The nanobody covers a largely hydrophobic patch, a short helix edged by asparagines, on an SCP2 sterol-binding domain-containing protein from a Clostridia bacterium. All structures and changes in binding described here are predictions, not measurements.

Target: MSQEAIKQLEKRLDPQKTSGINGVYQFELTGDDCKQFFVSFIDGKASFGEGINEDADITLTVSTDNFAQILEGKLNPNLAFITGKLKIKGDMQLALKLQAILG

Starting nanobody: QVQLVESGGGLAQAGGSLRLSCAASGRTSGITMMAWFRQPPGKEREFVAAGEWSGGSTYYADSVKGRFTISRDNAKNTVYLQMNSLKPEDTAVYYCAAANLFNPDGNDPEIYWGQGTQVTVSS

Computed backbone of the complex, before any changes:
Amino acid sequence: MSQEAIKQLEKRLDPQKTSGINGVYQFELTGDDCKQFFVSFIDGKASFGEGINEDADITLTVSTDNFAQILEGKLNPNLAFITGKLKIKGDMQLALKLQAILG
Amino acid sequence: QVQLVESGGGLAQAGGSLRLSCAASGRTSGITMMAWFRQPPGKEREFVAAGEWSGGSTYYADSVKGRFTISRDNAKNTVYLQMNSLKPEDTAVYYCAAANLFNPDGNDPEIYWGQGTQVTVSS
């Protein structure tokens, strides 16, 4: 289930860094079990949901292991993207905010 | 669109040096990272080095740490790979890559690739 991934991200979010973000980030974690959750931002304040939000503005696809490494600061999100470990589709303005959310 | 042109490849002796250049042109405003990859003969393309477009952070594969240095010239939109203490196992086609998170002609982030430049290191 996505509860562990949600808790990992929730623990790392800093309201100062996410201030002004509005939109829905969909996470698709790959591996032996597919895990899906989303985070909705309203003026930088996050709320989480399990599964797929069909109205998500941006979708991030990454393995469960690489997701954990990103959140632990062991893998830079931009490096993950250029090396193919992180796939990004959707709203370009929200893609630019990824360092604030993941790093 | 972003175009990447590599240059500086060629023949080197083991222990020698080469400097590769990658010039970026086109819509470069959305680029967040530039990187070098290489494809040795008969092997898959592998990561070599990367640098953040607007920051100072750099990253290296373990096999090249201490020998290779990535750098850039912001005024020329050019990234360099200084390769010192070359070994025969460094022989490969070297590719420049750029991550472009902003593309006004499209909705999704893109990675752009150069055509590659051959580096051959003899013993």

Numbering is sequential along each chain, not an antibody scheme, and residues belong to the binder unless marked as the target's. Initially, Met33, Ala35, Ala97, Ala99 and Ile111 surround target Ile82, CDR3 covers target Phe81, and Glu52 and Tyr59 hydrogen-bond to target Asn76. This design begins as the current lead, from which each mutant is made and against which it is judged.

## Moving a methionine

What happens with serine in place of Thr32, threonine in place of Met33 and methionine in place of Pro109?

The mutant is far less likely to bind, by the model, and has no reliable pose. Met33 lies against target Asn78, Leu79 and Ile82, a span threonine probably cannot cover. The proline ring that meets target Phe81 and Ile88 also goes.

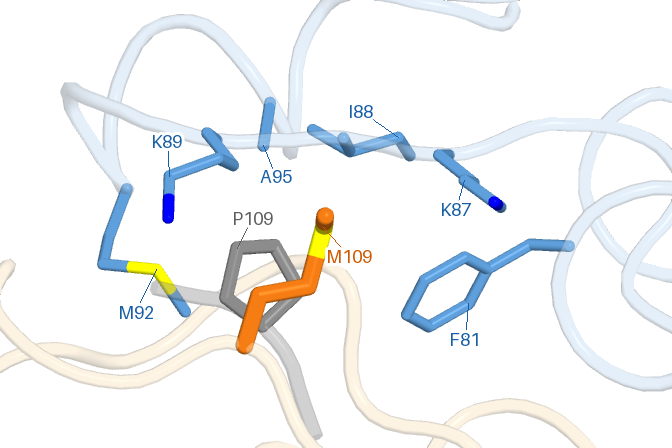
Methionine (orange) in place of Pro109 (gray), overlaid on the lead's pose, with target Phe81 and Ile88 (blue). Here and below, any dashes link polar atoms that lie close in one sampled model; the text follows the consensus of the predictions, so the two can differ.

## Two CDR3 positions

How about threonine in place of Pro104 and valine in place of Ile111?

The pair is predicted to be harmful, leaving the binder's placement uncertain. Pro104 has no steady contact, whereas Ile111 touches target Phe81 and Ile82, so valine's shorter reach is the likelier cause.

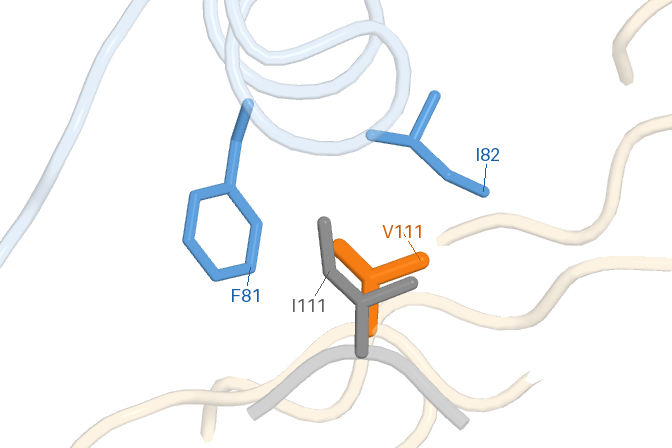
Valine in place of Ile111, beside target Phe81 and Ile82.

## Removing two acids

What follows from serine in place of Ala99, proline in place of Asp108 and phenylalanine in place of Glu110?

By the model, this mutant is more likely to bind, and it becomes the current lead. Position 108 trades contacts with target Lys89 and Gly90 for packing against target Met92. Ser99 still meets target Phe81 and Ile82, and position 110 still only grazes target Phe81. Tyr59 loses its packing against target Asn76, but Leu101 gains target Asn78, and Phe102 reaches target Pro77 and Leu98. Proline may settle the loop over this hydrophobic surface, though no mutation is isolated.

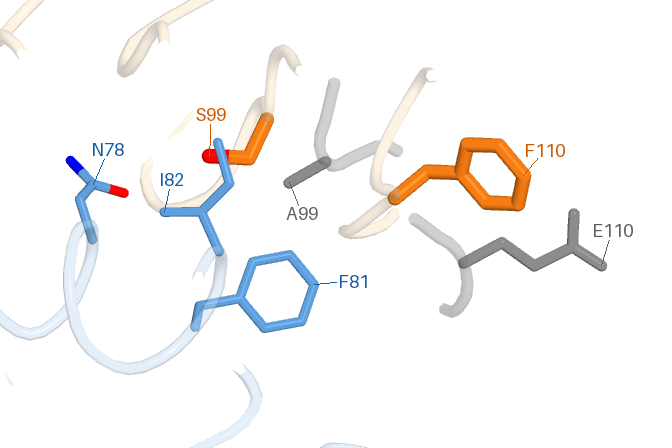
Serine in place of Ala99 and phenylalanine in place of Glu110, with target Asn78, Phe81 and Ile82.

## Redistributing bulk

How does CDR3 take alanine in place of Ser99, tryptophan in place of Leu101 and alanine in place of Pro109?

The predicted harm is large, and no dependable complex emerges. Ser99, Leu101 and Pro109 all touch target Phe81. Tryptophan may crowd that ring, while alanine lacks proline's rigidity.

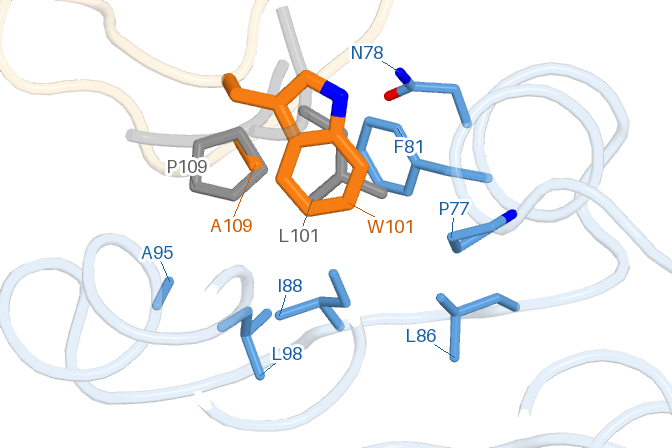
Tryptophan in place of Leu101 and alanine in place of Pro109, overlaid on the lead's pose near target Phe81 and Ile88.

## Exchanging polarity

What comes of leucine in place of Glu52 and tyrosine in place of Phe102?

Binding becomes much less likely in the model, which cannot place the mutant confidently. Leucine cannot reproduce Glu52's hydrogen bond to target Asn76. Tyrosine may push a hydroxyl into Phe102's partly oily seat by target Pro77 and Leu98.

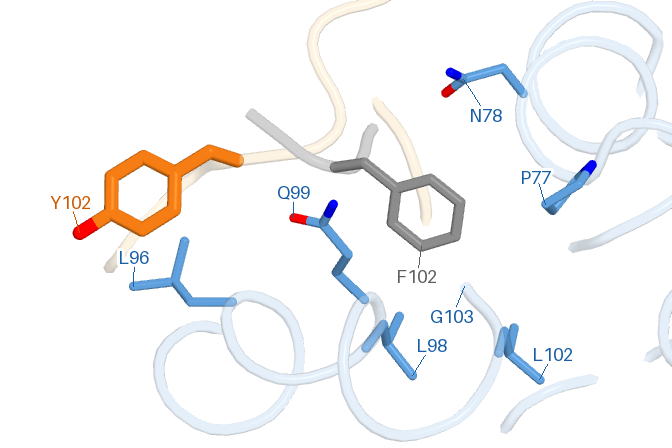
Tyrosine in place of Phe102, overlaid on the lead's pose near target Pro77, Leu98 and Gln99.

## Hydrophobic shapes

Does shape matter, given isoleucine in place of Leu101 and leucine in place of both Phe102 and Ile111?

These mutations are predicted to be very harmful, with no trustworthy pose. All stay hydrophobic, suggesting that the branching around target Phe81, the ring against target Pro77, or both, matter beyond greasiness.

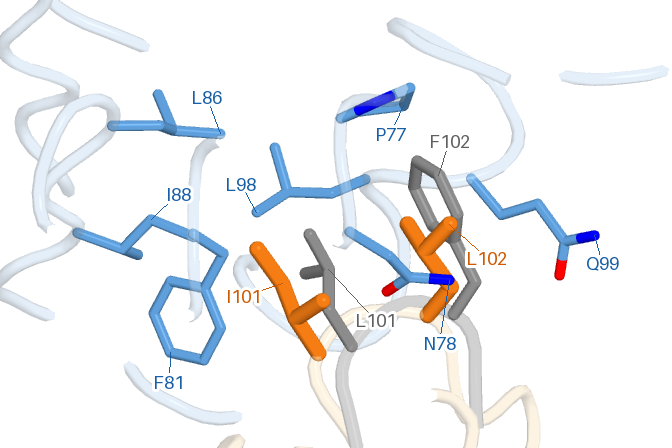
Leucine in place of Phe102 and isoleucine in place of Leu101, overlaid on the lead's pose near target Pro77 and Phe81.

## Three rings

What about arginine in place of Tyr59, valine in place of Phe102 and leucine in place of Pro109?

The model finds this mutant far less likely to bind and leaves its position unresolved. Tyr59 both hydrogen-bonds to target Asn76 and rests on target Leu79, a double role that flexible arginine may fill poorly. Two contacting CDR3 rings disappear too.

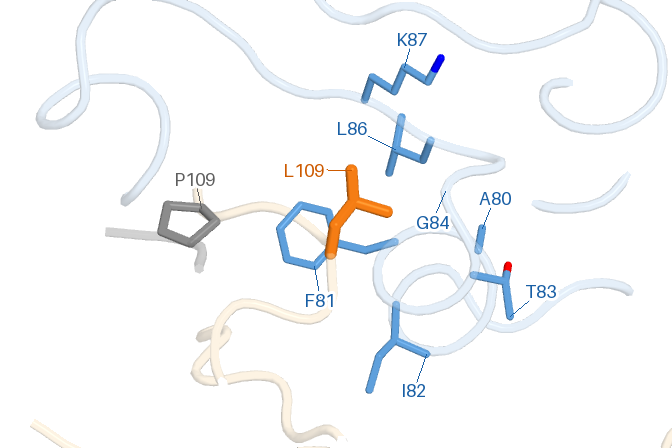
Leucine in place of Pro109, overlaid on the lead's pose near target Phe81 and Ile82.

## CDR1 and position 102

What is the effect of asparagine in place of Thr32 and leucine in place of both Met33 and Phe102?

It is predicted to be harmful. Asn32 and Leu33 keep their predecessors' partners, but the new leucine at 102 no longer reaches target Leu102 and Gly103. Ala35 loses target Ile82, Ser99 loses target Phe81, and Tyr59's hydrogen bond breaks. These losses apparently outweigh gains that include hydrogen bonds to target Asn78.

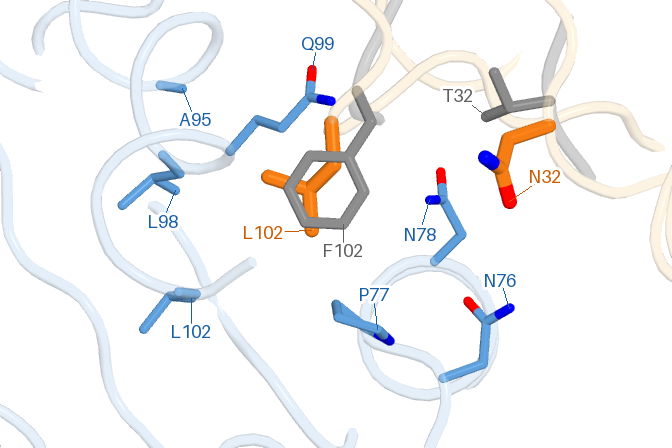
Leucine in place of Phe102 and asparagine in place of Thr32, with target Pro77, Asn78 and Leu98.

## Relocating an aromatic

How does the binder fare with lysine in place of Tyr59, valine in place of Phe102 and phenylalanine in place of Pro109?

It is much less likely to bind, by the model, and lacks a convincing pose. Phenylalanine may be too large for proline's niche beside target Phe81, while target Leu79 and Pro77 each lose an aromatic partner.

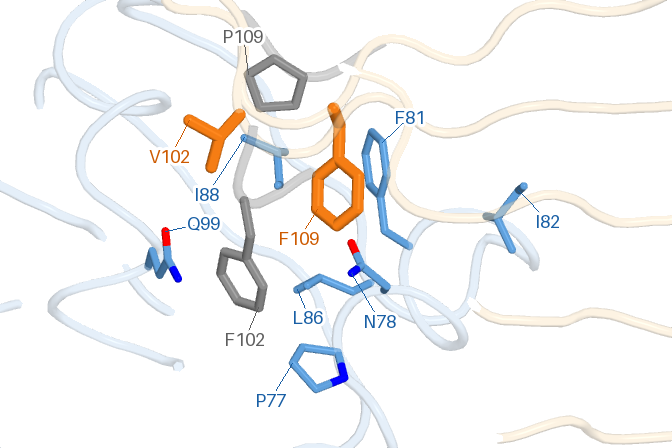
Phenylalanine in place of Pro109 and valine in place of Phe102, overlaid on the lead's pose near target Pro77 and Phe81.

## A charge at 109

And with isoleucine in place of both Tyr59 and Phe102, and glutamate in place of Pro109?

Severe harm is predicted, and the arrangement is uncertain. Isoleucine cannot supply Tyr59's hydrogen bond, and burying glutamate by target Phe81, Ile88 and Ala95 would probably be costly.

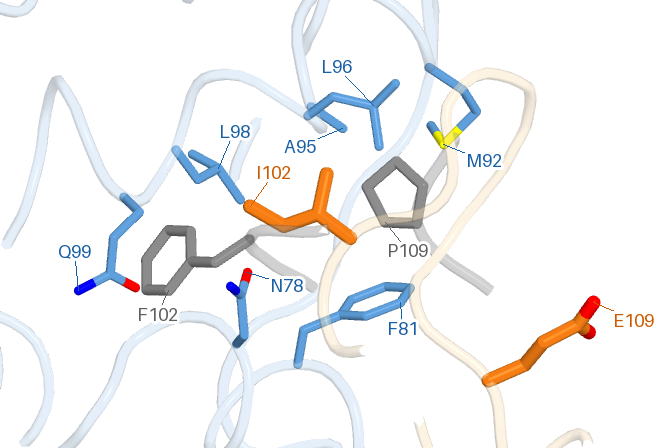
Isoleucine in place of Phe102 and glutamate in place of Pro109, with target Phe81, Ala95 and Leu98.

## Facing the asparagines

What do lysine in place of Thr32, serine in place of Met33 and glutamine in place of Glu52 do?

They make binding far less likely, by the model, with no settled pose. Hydrogen bonds from Thr32 to target Asn78 and from Glu52 to target Asn76 may be disturbed, and serine offers little of methionine's hydrophobic surface.

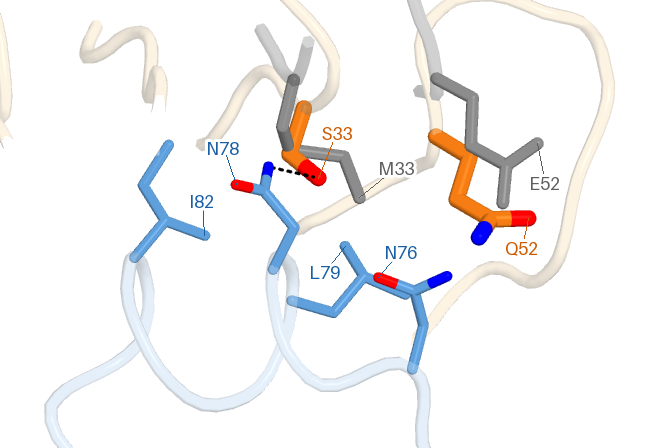
Serine in place of Met33 and glutamine in place of Glu52, with target Asn76, Asn78, Leu79 and Ile82.

## Around target Ile82

How do glycine in place of Ala35 and phenylalanine in place of Ile111 work together?

The combination is predicted to be strongly harmful and cannot be positioned reliably. Both original residues touch target Ile82, so glycine may leave a gap while phenylalanine crowds it.

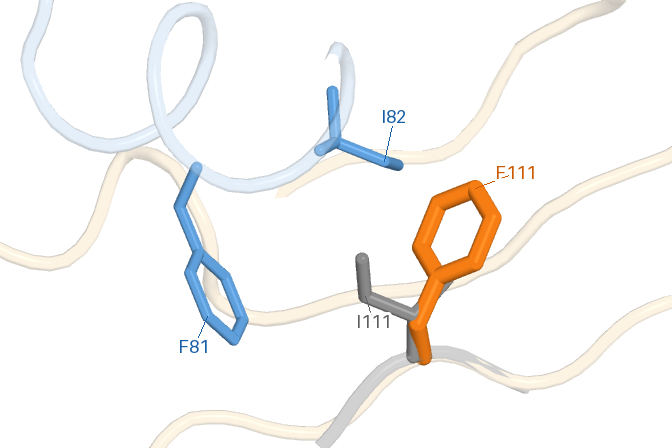
Phenylalanine in place of Ile111, overlaid on the lead's pose near target Phe81 and Ile82.

## Along CDR3

What results from glutamate in place of Gly106, valine in place of Asn107 and methionine in place of Ile111?

The modelled chance of binding falls steeply, and no clear pose remains. Gly106 and Asn107 only brush target Leu96 but may allow a turn their replacements resist. Methionine may also fit target Phe81 and Ile82 less snugly than isoleucine.

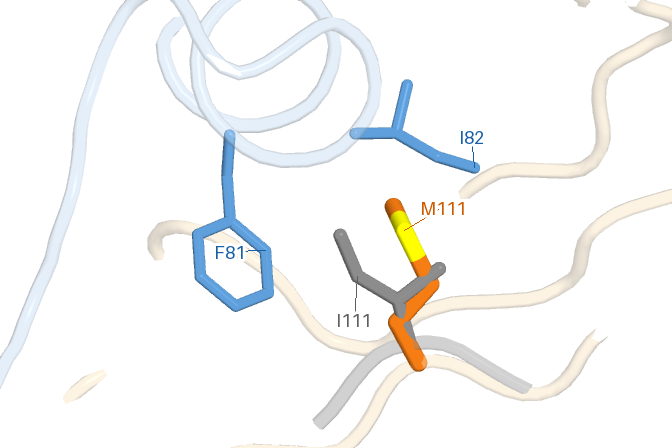
Methionine in place of Ile111, overlaid on the lead's pose near target Phe81 and Ile82.

## The middle of CDR3

What happens with threonine in place of Pro104 and glutamate in place of Asn107?

The pair is predicted to be helpful and joins the current lead. Position 104 still has no steady contact, and 107 still only skims target Leu96. Elsewhere, Ser99 leaves target Phe81, its neighbor Leu101 hydrogen-bonds to target Asn78 through the backbone, and Ser99 bonds to that asparagine too. Tyr59 regains packing against target Asn76. The benefit is plausibly indirect, through loop shape.

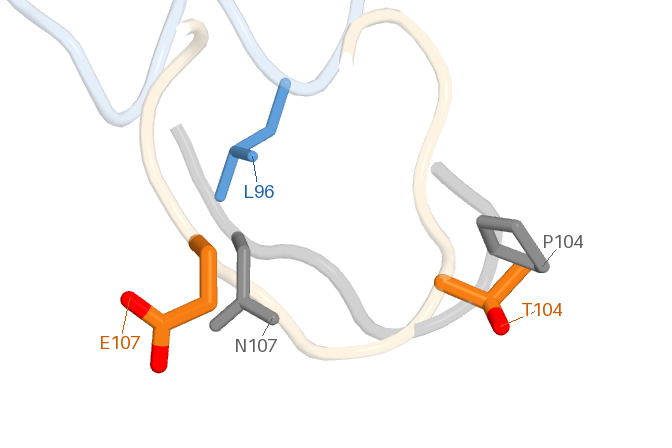
Glutamate in place of Asn107 and threonine in place of Pro104, with target Leu96.

## Outside the contact patch

Does anything change with serine in place of Gly30, arginine in place of Ser54 and aspartate in place of Gly56?

This mutant is more likely to bind, by the model, and takes over as the current lead. None of these positions steadily touches the target before or after, so contacts do not explain the result.

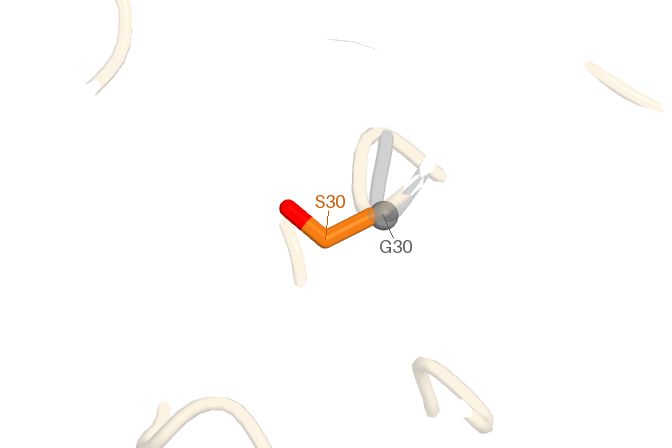
Serine in place of Gly30, with no target residue near enough to draw.

## Resizing side chains

How about aspartate in place of Glu52, phenylalanine in place of Leu101 and glycine in place of Pro108?

Together they are predicted to be very harmful. Phe101 adds contacts with target Pro77, Leu86, Ile88 and Leu98. However, the shorter Asp52 loses the hydrogen bond to target Asn76, Gly108 hardly reaches target Met92, and Ala35 parts from target Ile82. Broader packing at one position need not offset losses elsewhere.

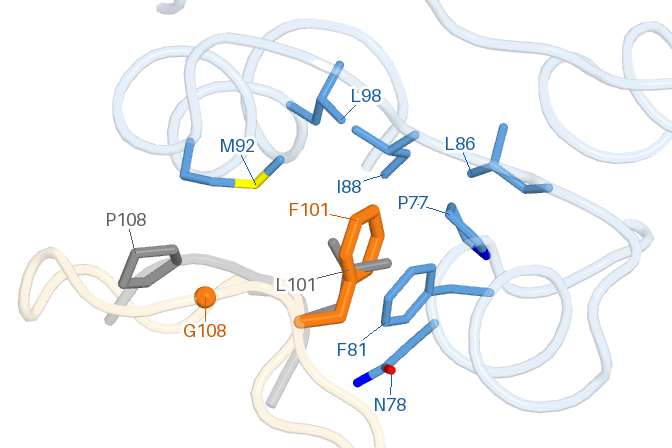
Phenylalanine in place of Leu101 and glycine in place of Pro108, with target Phe81, Ile88 and Met92.

## Three carboxylates

What follows from aspartate in place of both Glu52 and Ile111, and glutamate in place of Pro108?

Binding is far less likely, by the model, and no pose is credible. Charges replace the nonpolar partners of target Phe81, Ile82 and Met92, probably a poor match, and Asp52 may again fall short of target Asn76.

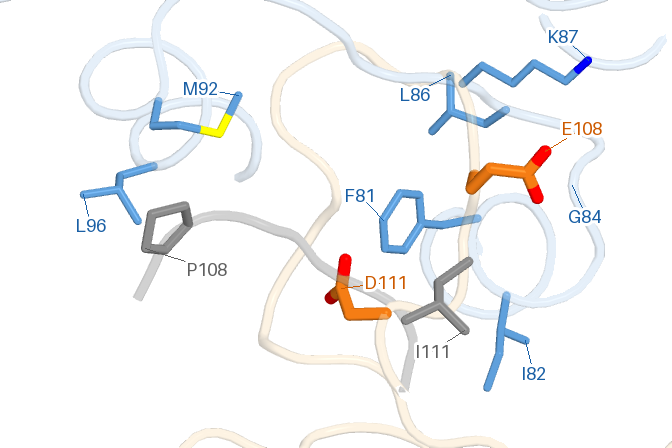
Aspartate in place of Ile111 and glutamate in place of Pro108, overlaid on the lead's pose near target Phe81, Ile82 and Met92.

## Glycines and a histidine

What comes of glycine in place of both Ser99 and Leu101, and histidine in place of Phe102?

The model predicts great harm and gives no firm placement. The glycines remove side chains that meet target Asn78, Phe81 and Ile82 and may loosen the loop. Histidine is a more polar partner for target Pro77 and Leu98.

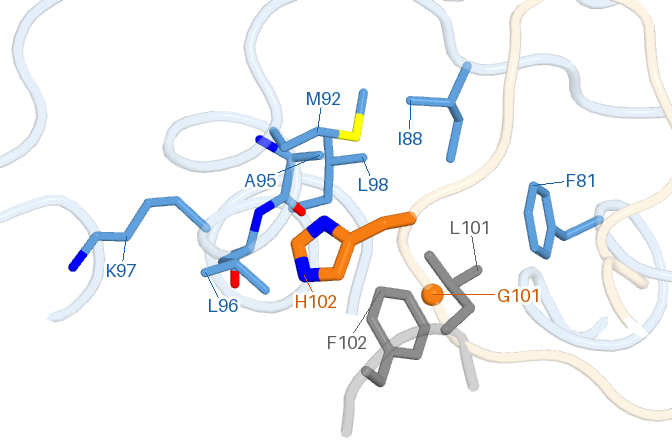
Histidine in place of Phe102 and glycine in place of Leu101, overlaid on the lead's pose near target Phe81 and Leu98.

## What this target wants

The best design carries Ser30, Arg54, Asp56, Ser99, Thr104, Glu107, Pro108 and Phe110. By the model it is far more likely to bind than the start, with moderate confidence in its interface.

Final nanobody: QVQLVESGGGLAQAGGSLRLSCAASGRTSSITMMAWFRQPPGKEREFVAAGEWRGDSTYYADSVKGRFTISRDNAKNTVYLQMNSLKPEDTAVYYCAASNLFNTDGEPPFIYWGQGTQVTVSS

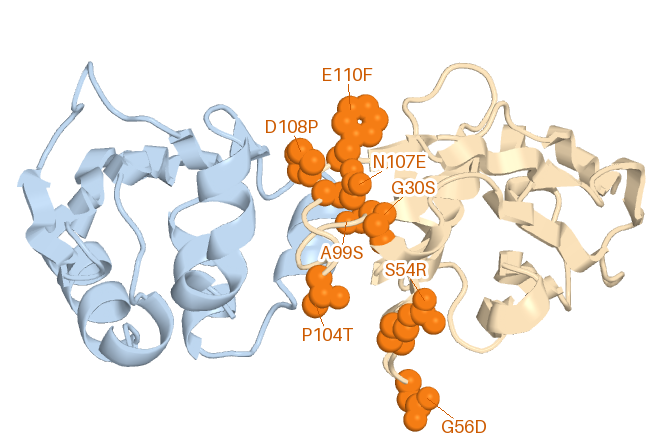
The final complex, with the target pale blue, the binder pale orange and the mutated side chains as orange spheres.

The predictions favor a close hydrophobic fit: Met33, Ala35, Ala97 and Ile111 around target Ile82; Leu101, Pro109 and Ile111 around target Phe81; and framework Phe37 and Phe47 against target Thr83. Phe102 extends the patch to target Pro77, Leu98 and Gln99, and Pro108 to target Met92.

At the polar edge, they favor hydrogen bonds from Glu52 and Tyr59 to target Asn76, and from Thr32, Ser99 and the Leu101 backbone to target Asn78.

They disfavor resizing or charging the hydrophobic core. Every mutant altering Met33, Glu52, Tyr59, Leu101, Phe102, Pro109 or Ile111 is predicted to be harmful, although grouped mutations leave individual blame uncertain. The predicted gains come from keeping those side chains and adjusting the loop residues around them.